Designing a nanobody against a Caulobacteraceae carrier domain-containing protein

The target, a carrier domain-containing protein from Caulobacteraceae: MIAEQRRAACDPRIDGIVQGLLAKRGRPAVTDLDQDLNEAGLTSVDMVNLMLAVEGEFDIEIPAALMKPEHFRTLRAIEALVAKVTAA

The starting nanobody, numbered sequentially like the target: QVQLVQSGGGLVQAGGSLRLSCAASVRDITIDIMGWYRQAPGKQRELVADISYGGSTNYADSGKGRFTISRDNAKNTVYLQMNRLKPEDTAVYYCHALWDDGGADFAWGQGTQVTVSS

Modelled complex:
């Protein structure tokens, strides 16, 4: 039996986007899914680029009602947002 | 929580002009950057222009020379004057605002359709 369950890590696509933005800023990788990404080194401009990259990567249009900072503050929040938009 | 209310937009013939406005519903918050992105059907949202609280502007190449961004800090309102519009300017235009009040914060407007007919 093979457990295809999610490891403790984030979706590789979301992880790749966030770690890429951090690396551009010379910041270390974030492994804690609940780490505040602004405290980790991302700026407000990076948050805009993050959300645009997520829309492009998942080929989704995030509704205006969900375009809020709370959905982009952590890796966990971004995963939840993507799941919510793709399930709708 | 900050809400952005957009006005302006609509249908215009090529060569025409439109002015977009976007007002933020805030008091006691300095909004660092305000501006516009646009999204054509099937395309990713792209920057059009933004402007800092101090008046520094940033324009995407697609509208440079035709579009002018300005802001009224007392009203927390940003304006985009779009001249010599082309069919390729057809998109939904979204206002955005960024500020760093205890963390990276932002807001997006509801979107307004701009349609440029030939």
């Amino acid at each position: 039996m093979i457990a295809e369950q999610r490891r403790a890590a984030c979706d590789p696509r979301i992880d790749g986007i966030v770690q890429g933005l951090l690396a551009k800023r010379g910041r270390p990788a974030v492994t804690d899914l609940d780490q505040d990404l602004n405290e980790a080194g991302l700026t407000s401009v990076d948050m805009v680029n993050l959300m645009l990259a997520v829309e492009g990567e998942f080929d989704i249009e995030i509704p205006a009602a969900l375009m809020k900072p709370e959905h982009f503050r952590t890796l966990r929040a971004i995963e939840a947002l993507v799941a919510k938009v793709t399930a709708a | 929580q900050v809400q952005l209310v957009q006005s302006g937009g609509g249908l215009v013939q090529a060569g025409g002009s439109l002015r977009l406005s976007c007002a933020a519903s805030v008091r006691d918050i300095t909004i660092d950057i305000m501006g516009w992105y646009r999204q054509a059907p099937g395309k990713q949202r792209e920057l059009v222009a933004d402007i800092s609280y101090g008046g520094s502007t940033n324009y995407a190449d697609s509208g440079k020379g035709r579009f002018t961004i300005s802001r009224d800090n007392a009203k927390n309102t940003v304006y985009l004057q779009m001249n010599r519009l082309k069919p390729e300017d057809t998109a939904v235009y979204y206002c955005h605002a960024l500020w760093d009040d205890g963390g990276a914060d932002f807001a997006w407007g509801q979107g307004t359709q701009v349609t440029v007919s030939s």

All structures and binding effects described here, however plausible, are computed predictions rather than measurements.

1. What does F106Y, in the binder's CDR3, do to the starting design? It is computed to be unfavorable. Phe106 lies against the target's Met47, Met51, Met67, Lys68, Pro69 and Phe72, whereas the tyrosine variant cannot be placed reliably. This largely nonpolar patch probably accommodates a hydroxyl poorly.

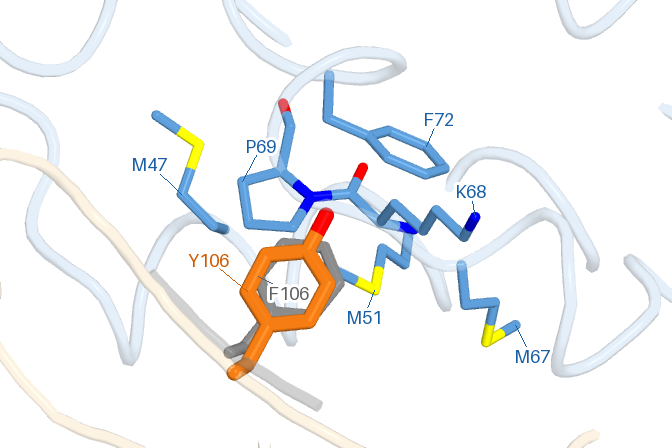
F106Y by target Met47, Met51, Met67 and Phe72, with the old side chain gray, the new one orange and target residues blue. These views use one predicted model apiece and draw its polar contacts as dashes; some don't hold up in repeat predictions, and the text doesn't count them.

2. How does S52T+A104E, spanning CDR2 and CDR3, fare? The pair is computed to be strongly unfavorable, with no dependable binding geometry. Binder Ser52 has no lasting contact, but Ala104 nestles against target Asn38, Ser44 and Met47, its backbone hydrogen-bonding to Asn38. Glutamate may crowd that spot, though neither mutation is tested alone.

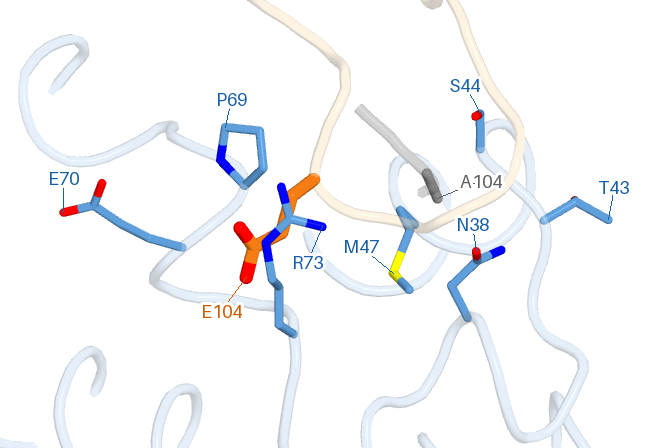
A104E, laid onto the earlier pose, near target Asn38, Ser44 and Met47.

3. What about L98Q+A104G, both in CDR3? This too is computed to be strongly unfavorable, and the placement becomes uncertain. Glutamine puts a polar group where binder Leu98 meets target Ser44, Val45 and Val48, while glycine removes Ala104's methyl and may loosen the loop. Either could be responsible.

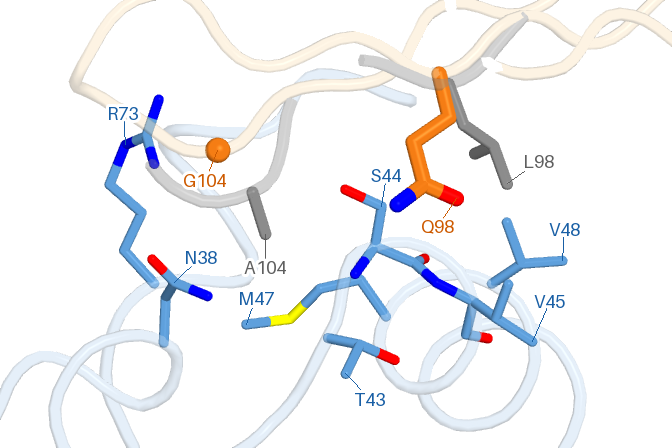
L98Q+A104G, laid onto the earlier pose, near target Asn38, Ser44, Val45 and Val48.

4. What happens with I33N+F106Y, which involves CDR1? The calculation finds it strongly unfavorable and gives no trustworthy complex. Binder Ile33 only grazes target Val45, yet the pair does worse than tyrosine alone, suggesting that asparagine adds a cost.

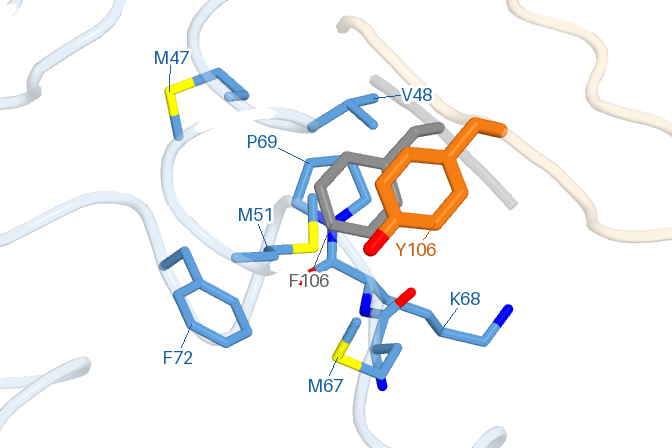
F106Y beside target Met47, Val48, Met51 and Phe72.

5. Does D105S, in CDR3, make a difference? It is computed to be about neutral. Binder Asp105 skims target Ser44 and Pro69; serine gives up the charge and makes a backbone hydrogen bond to Ser44, without a clear gain. The starting design remains the current lead.

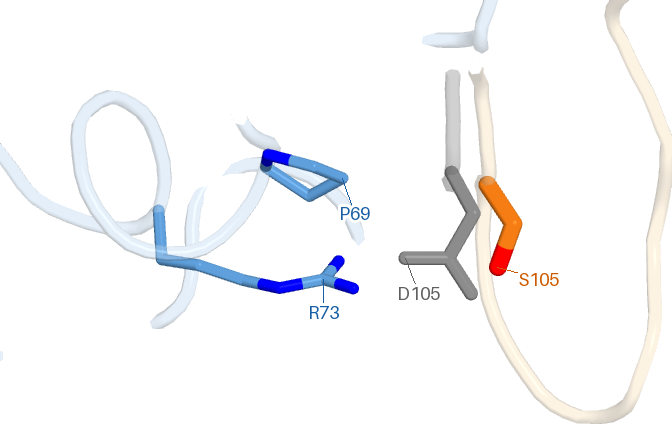
D105S near target Pro69 and Arg73.

6. And F106M? Again the computed effect is roughly neutral, so the mutation is set aside. Replacing the ring, methionine touches target Val48, Met51 and Pro69 and hydrogen-bonds through its backbone to Lys68. The binder shifts: its Gln44 reaches target Leu52, but Leu98 leaves Val45 and Val48, and Trp99 loses its backbone bond to Ser44. Gains and losses seem to cancel.

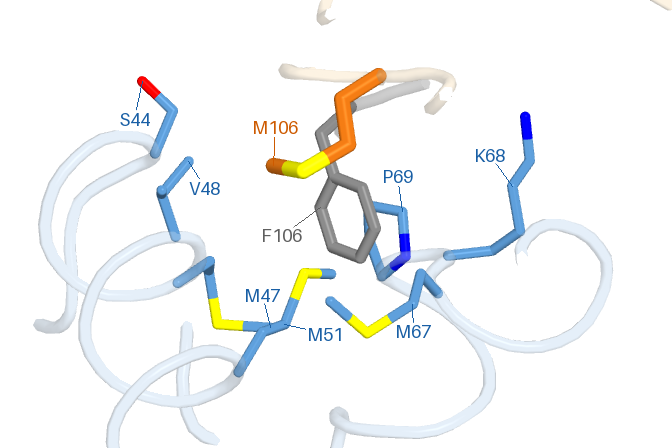
F106M among target Val48, Met51, Lys68 and Pro69.

7. Where does L98A+G103T, within CDR3, take the design? It is computed to be favorable and becomes the current lead. Binder Ala98 keeps leucine's contact with target Ser44 but gives up Val45 and Val48. Where Gly103 only brushed target Asn38, threonine rests against Arg73 and hydrogen-bonds to it. That new link may help, but the credit cannot be divided.

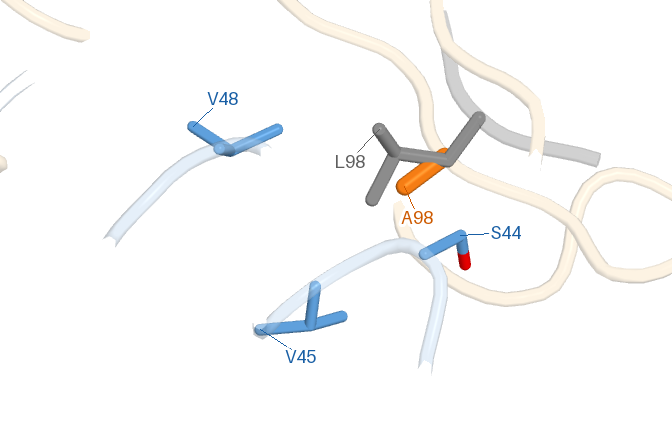
L98A beside target Ser44, Val45 and Val48.

8. What comes of F106V? Valine is computed to be favorable and joins the current lead. It trades the ring's contacts with target Met67, Lys68, Pro69 and Phe72 for Val48 and Met51, keeping Met47. In the binder's framework, Arg45 gains a salt bridge to target Glu55 and Gln44 meets Gly56; in CDR3, Ala104 gains Thr43 while His96 loses Val48. A compact nonpolar side chain may let the whole binder settle better.

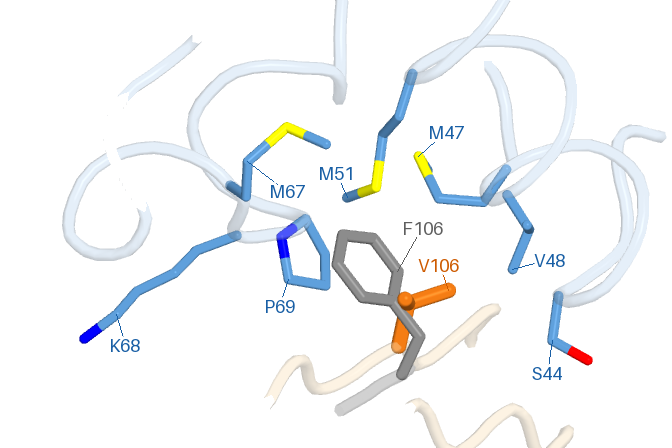
F106V against target Met47, Val48 and Met51.

9. How does A98G compare with the current lead? It is computed to be strongly unfavorable. Binder Ala98 touches target Ser44, and with glycine no convincing complex emerges. The methyl group probably matters for that contact, for restraining the backbone, or both.

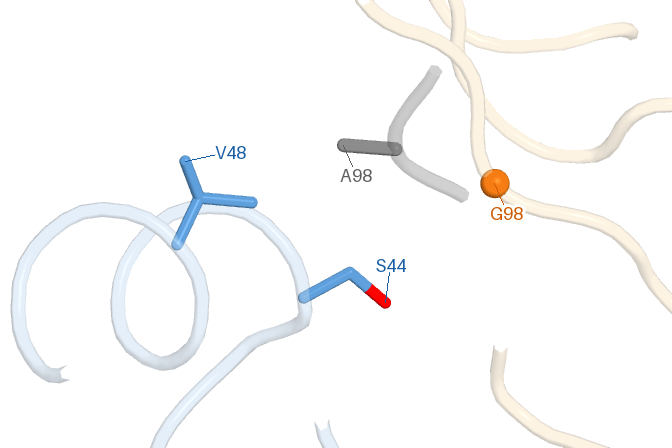
A98G near target Ser44 and Val48.

10. What is the effect of G102F+T103I in CDR3? The prediction is strongly unfavorable, with the binder's position unresolved. Gly102 sits at the fringe of target Asn38, and Thr103 now hydrogen-bonds to Asn38 and Arg73. Isoleucine cannot make those side-chain bonds, and phenylalanine may not suit a turn built on glycine; the two effects are not separated.

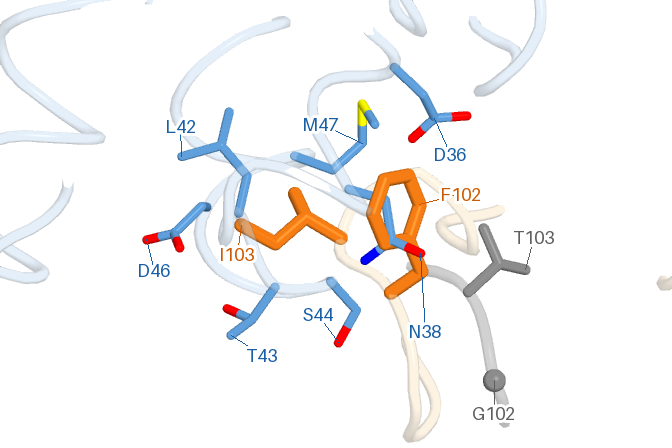
G102F+T103I, laid onto the earlier pose, near target Asp36, Asn38 and Thr43.

11. What does D105E do? It is computed to be favorable and is carried forward. Like aspartate, binder Glu105 only skims target Ser44 and Pro69, but it also comes within reach of Arg73. The longer acid may approach that positive charge more easily, although such faint contacts explain little.

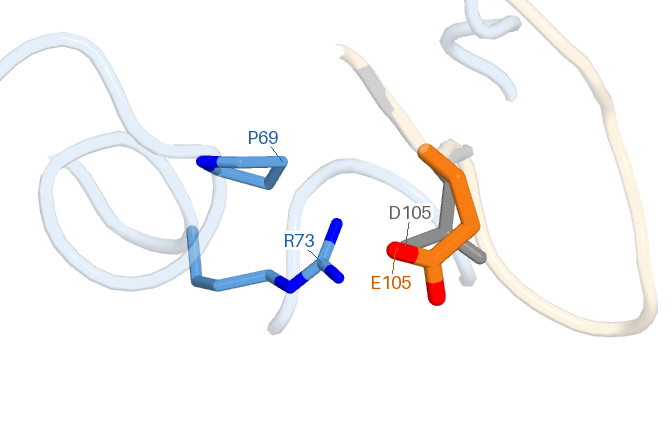
D105E near target Pro69 and Arg73.

12. How does I33Q+T103L turn out? The pair is computed to be favorable, giving a new current lead. Binder Gln33 lies more fully against target Val45 than isoleucine did, and Leu103 leans on Asn38 and Arg73, which threonine only grazed in the latest model. Binder His96 regains target Val48, and Gly102 gains a backbone hydrogen bond to Asn38. Longer side chains may close gaps at both sites, but neither is isolated.

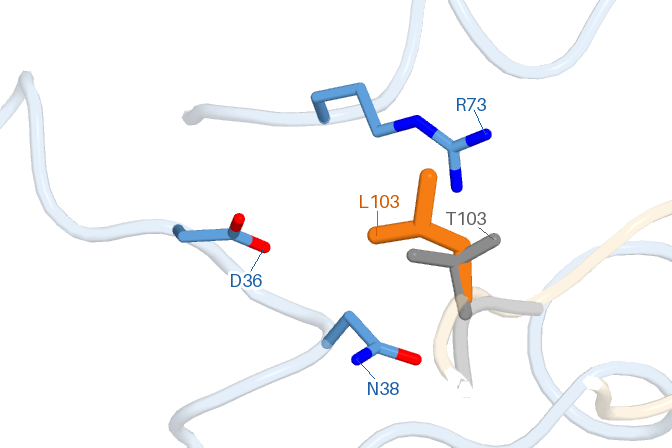
T103L near target Asp36, Asn38 and Arg73.

13. What follows from Q33R+G102S? The computed result is strongly unfavorable. Binder Arg33 loses target Val45, and Ser102 lacks glycine's backbone bond to Asn38. Binder Asp101 and Glu105 gain hydrogen bonds to target Ser44, but Asp100 loses its bond to that residue's backbone, Ala98 loses its contact there, and His96 leaves Val48. The new bonds apparently do not make up for the rearrangement.

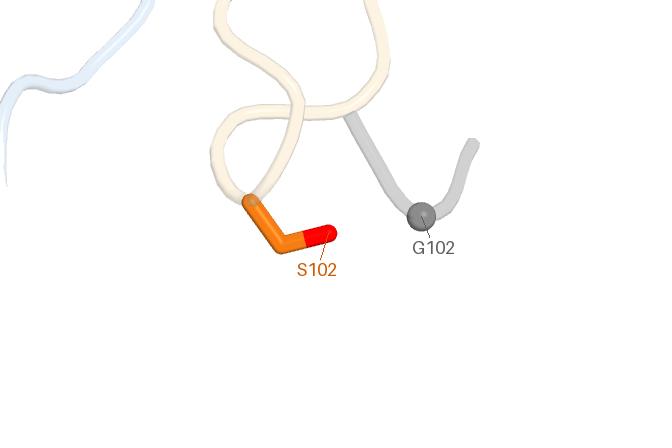
G102S, with the old binder laid onto the new pose and no target residue near enough to draw.

14. And D32Y, in CDR1? It is computed to be strongly unfavorable, leaving no reliable placement. Binder Asp32 makes only glancing contact with target Ser44, which does not explain so large an effect. The ring might crowd neighboring loops.

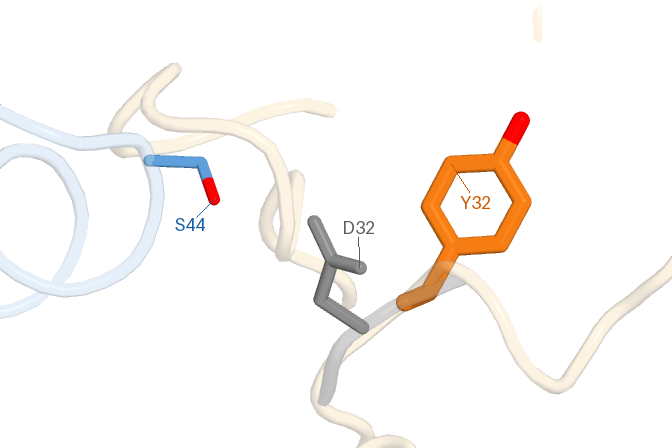
D32Y, laid onto the earlier pose, near target Ser44.

15. How does the design respond to Q33L+E105G? This combination is computed to be unfavorable. Binder Leu33 retains little of glutamine's contact with target Val45, and Gly105 forfeits the salt bridge that Glu105 makes with Arg73 in the current lead. Binder Val106 gains target Ser44 and Pro69, but Gly102 and Leu103 lose their links to Asn38, and His96 loses Val48. The missing charge pair plausibly contributes.

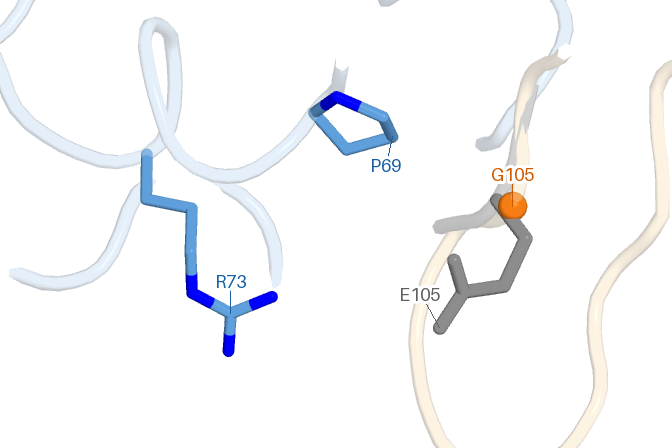
E105G near target Pro69 and Arg73.

16. What if Q33I+V106F restores those starting residues? The pair is computed to be strongly unfavorable. Binder Ile33 still meets target Val45, and Phe106 adds Met67, Lys68, Pro69 and Phe72 to valine's contacts. Despite small gains elsewhere, binder Arg45 loses its salt bridge to target Glu55, Gly102 its bond to Asn38, and Asp100 its snug fit against Ser44. As in step 8, the ring's wider reach seems to cost contacts elsewhere.

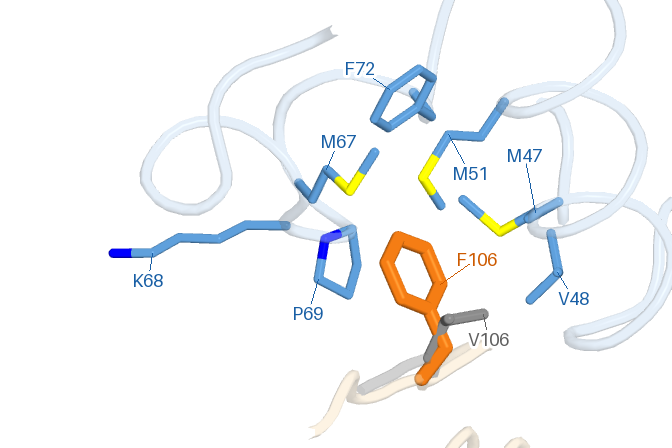
V106F among target Met47, Met51, Met67 and Phe72.

17. What does D100Q+A104K bring to CDR3? The calculation rates it strongly unfavorable and finds no credible arrangement. Binder Asp100 hydrogen-bonds to both the side chain and backbone of target Ser44. Ala104 fits against target Thr43, Ser44 and Met47, with backbone bonds to Asn38 and Arg73. Glutamine may disturb the first network, and lysine may be too long for the second.

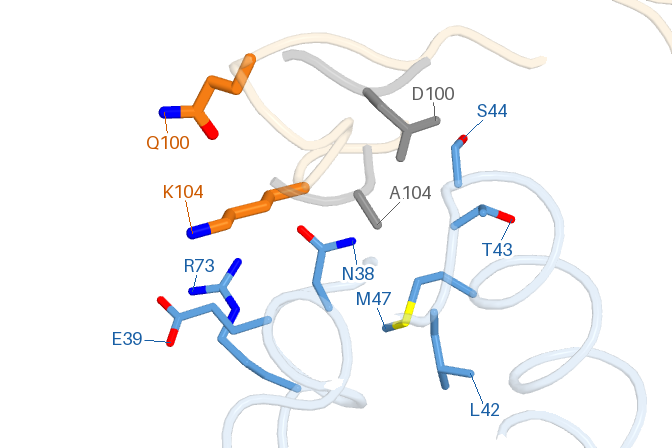
D100Q+A104K near target Asn38, Thr43, Ser44 and Arg73.

18. What about D100I on its own? It is computed to be strongly unfavorable, and the binder's placement is again doubtful. Isoleucine cannot reproduce aspartate's hydrogen bonds to target Ser44, which suggests that they anchor the loop.

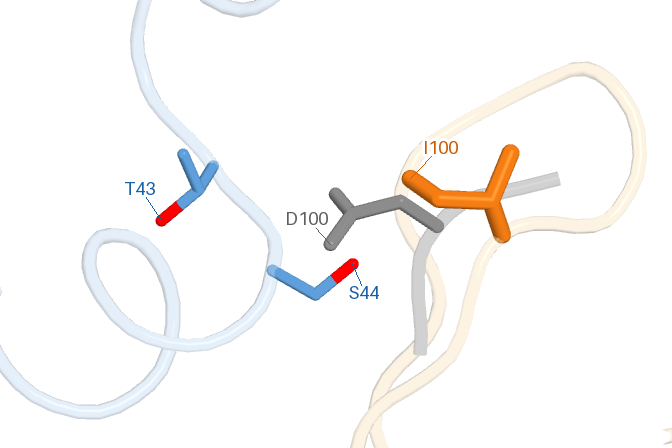
D100I beside target Thr43 and Ser44.

19. And how does D100V fare? Valine is also computed to be strongly unfavorable. It keeps none of aspartate's hold on target Ser44. Binder Gly102 and Leu103 lose their links to target Asn38, while Ala104 trades Thr43 for closer contact with Asn38. Losing the acid appears to unsettle the neighboring loop.

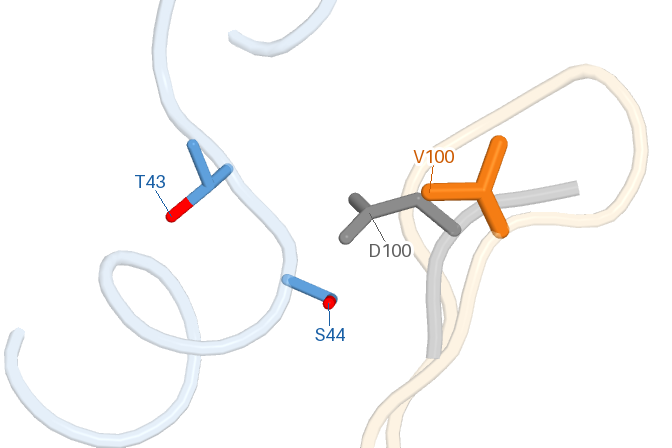
D100V beside target Thr43 and Ser44.

The best design is the lead from step 12, carrying I33Q+L98A+G103L+D105E+F106V. Its modelled interface is confident, and it is computed to be far more favorable than the start.

Its sequence: QVQLVQSGGGLVQAGGSLRLSCAASVRDITIDQMGWYRQAPGKQRELVADISYGGSTNYADSGKGRFTISRDNAKNTVYLQMNRLKPEDTAVYYCHAAWDDGLAEVAWGQGTQVTVSS

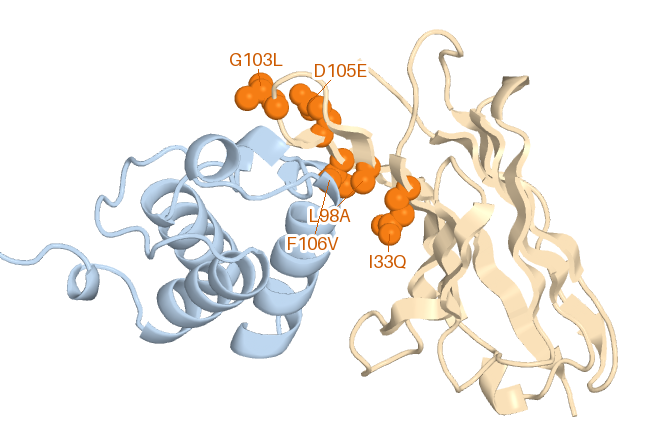
The final complex, with the target pale blue, the binder pale orange and side chains that differ from the start as orange spheres.

What, then, does this target want? The predictions favor nonpolar cover for its Met47, Val48, Met51, Leu52 and Met67, supplied by binder Tyr37, Trp108 and a compact Val106, with His96 also against Val48. At the edges they favor complementary charges: binder Arg45 opposite target Glu55, and Glu105 opposite Arg73.

Around target Ser44 and Asn38, the models favor a closely fitted CDR3, with Asp100 as the polar anchor, small residues in Ala98, Gly102 and Ala104, and backbone hydrogen bonds from Trp99, Gly102 and Ala104. Binder Leu103 against target Asn38 and Arg73, and Gln33 against Val45, are favored as a pair.

In the binder, the predictions argue against aromatic rings at 106, tyrosine at 32, glycine at 98 and nonpolar replacements for Asp100. Larger residues at 102 and long charged ones at 104 also look costly, though that evidence comes only from paired mutations.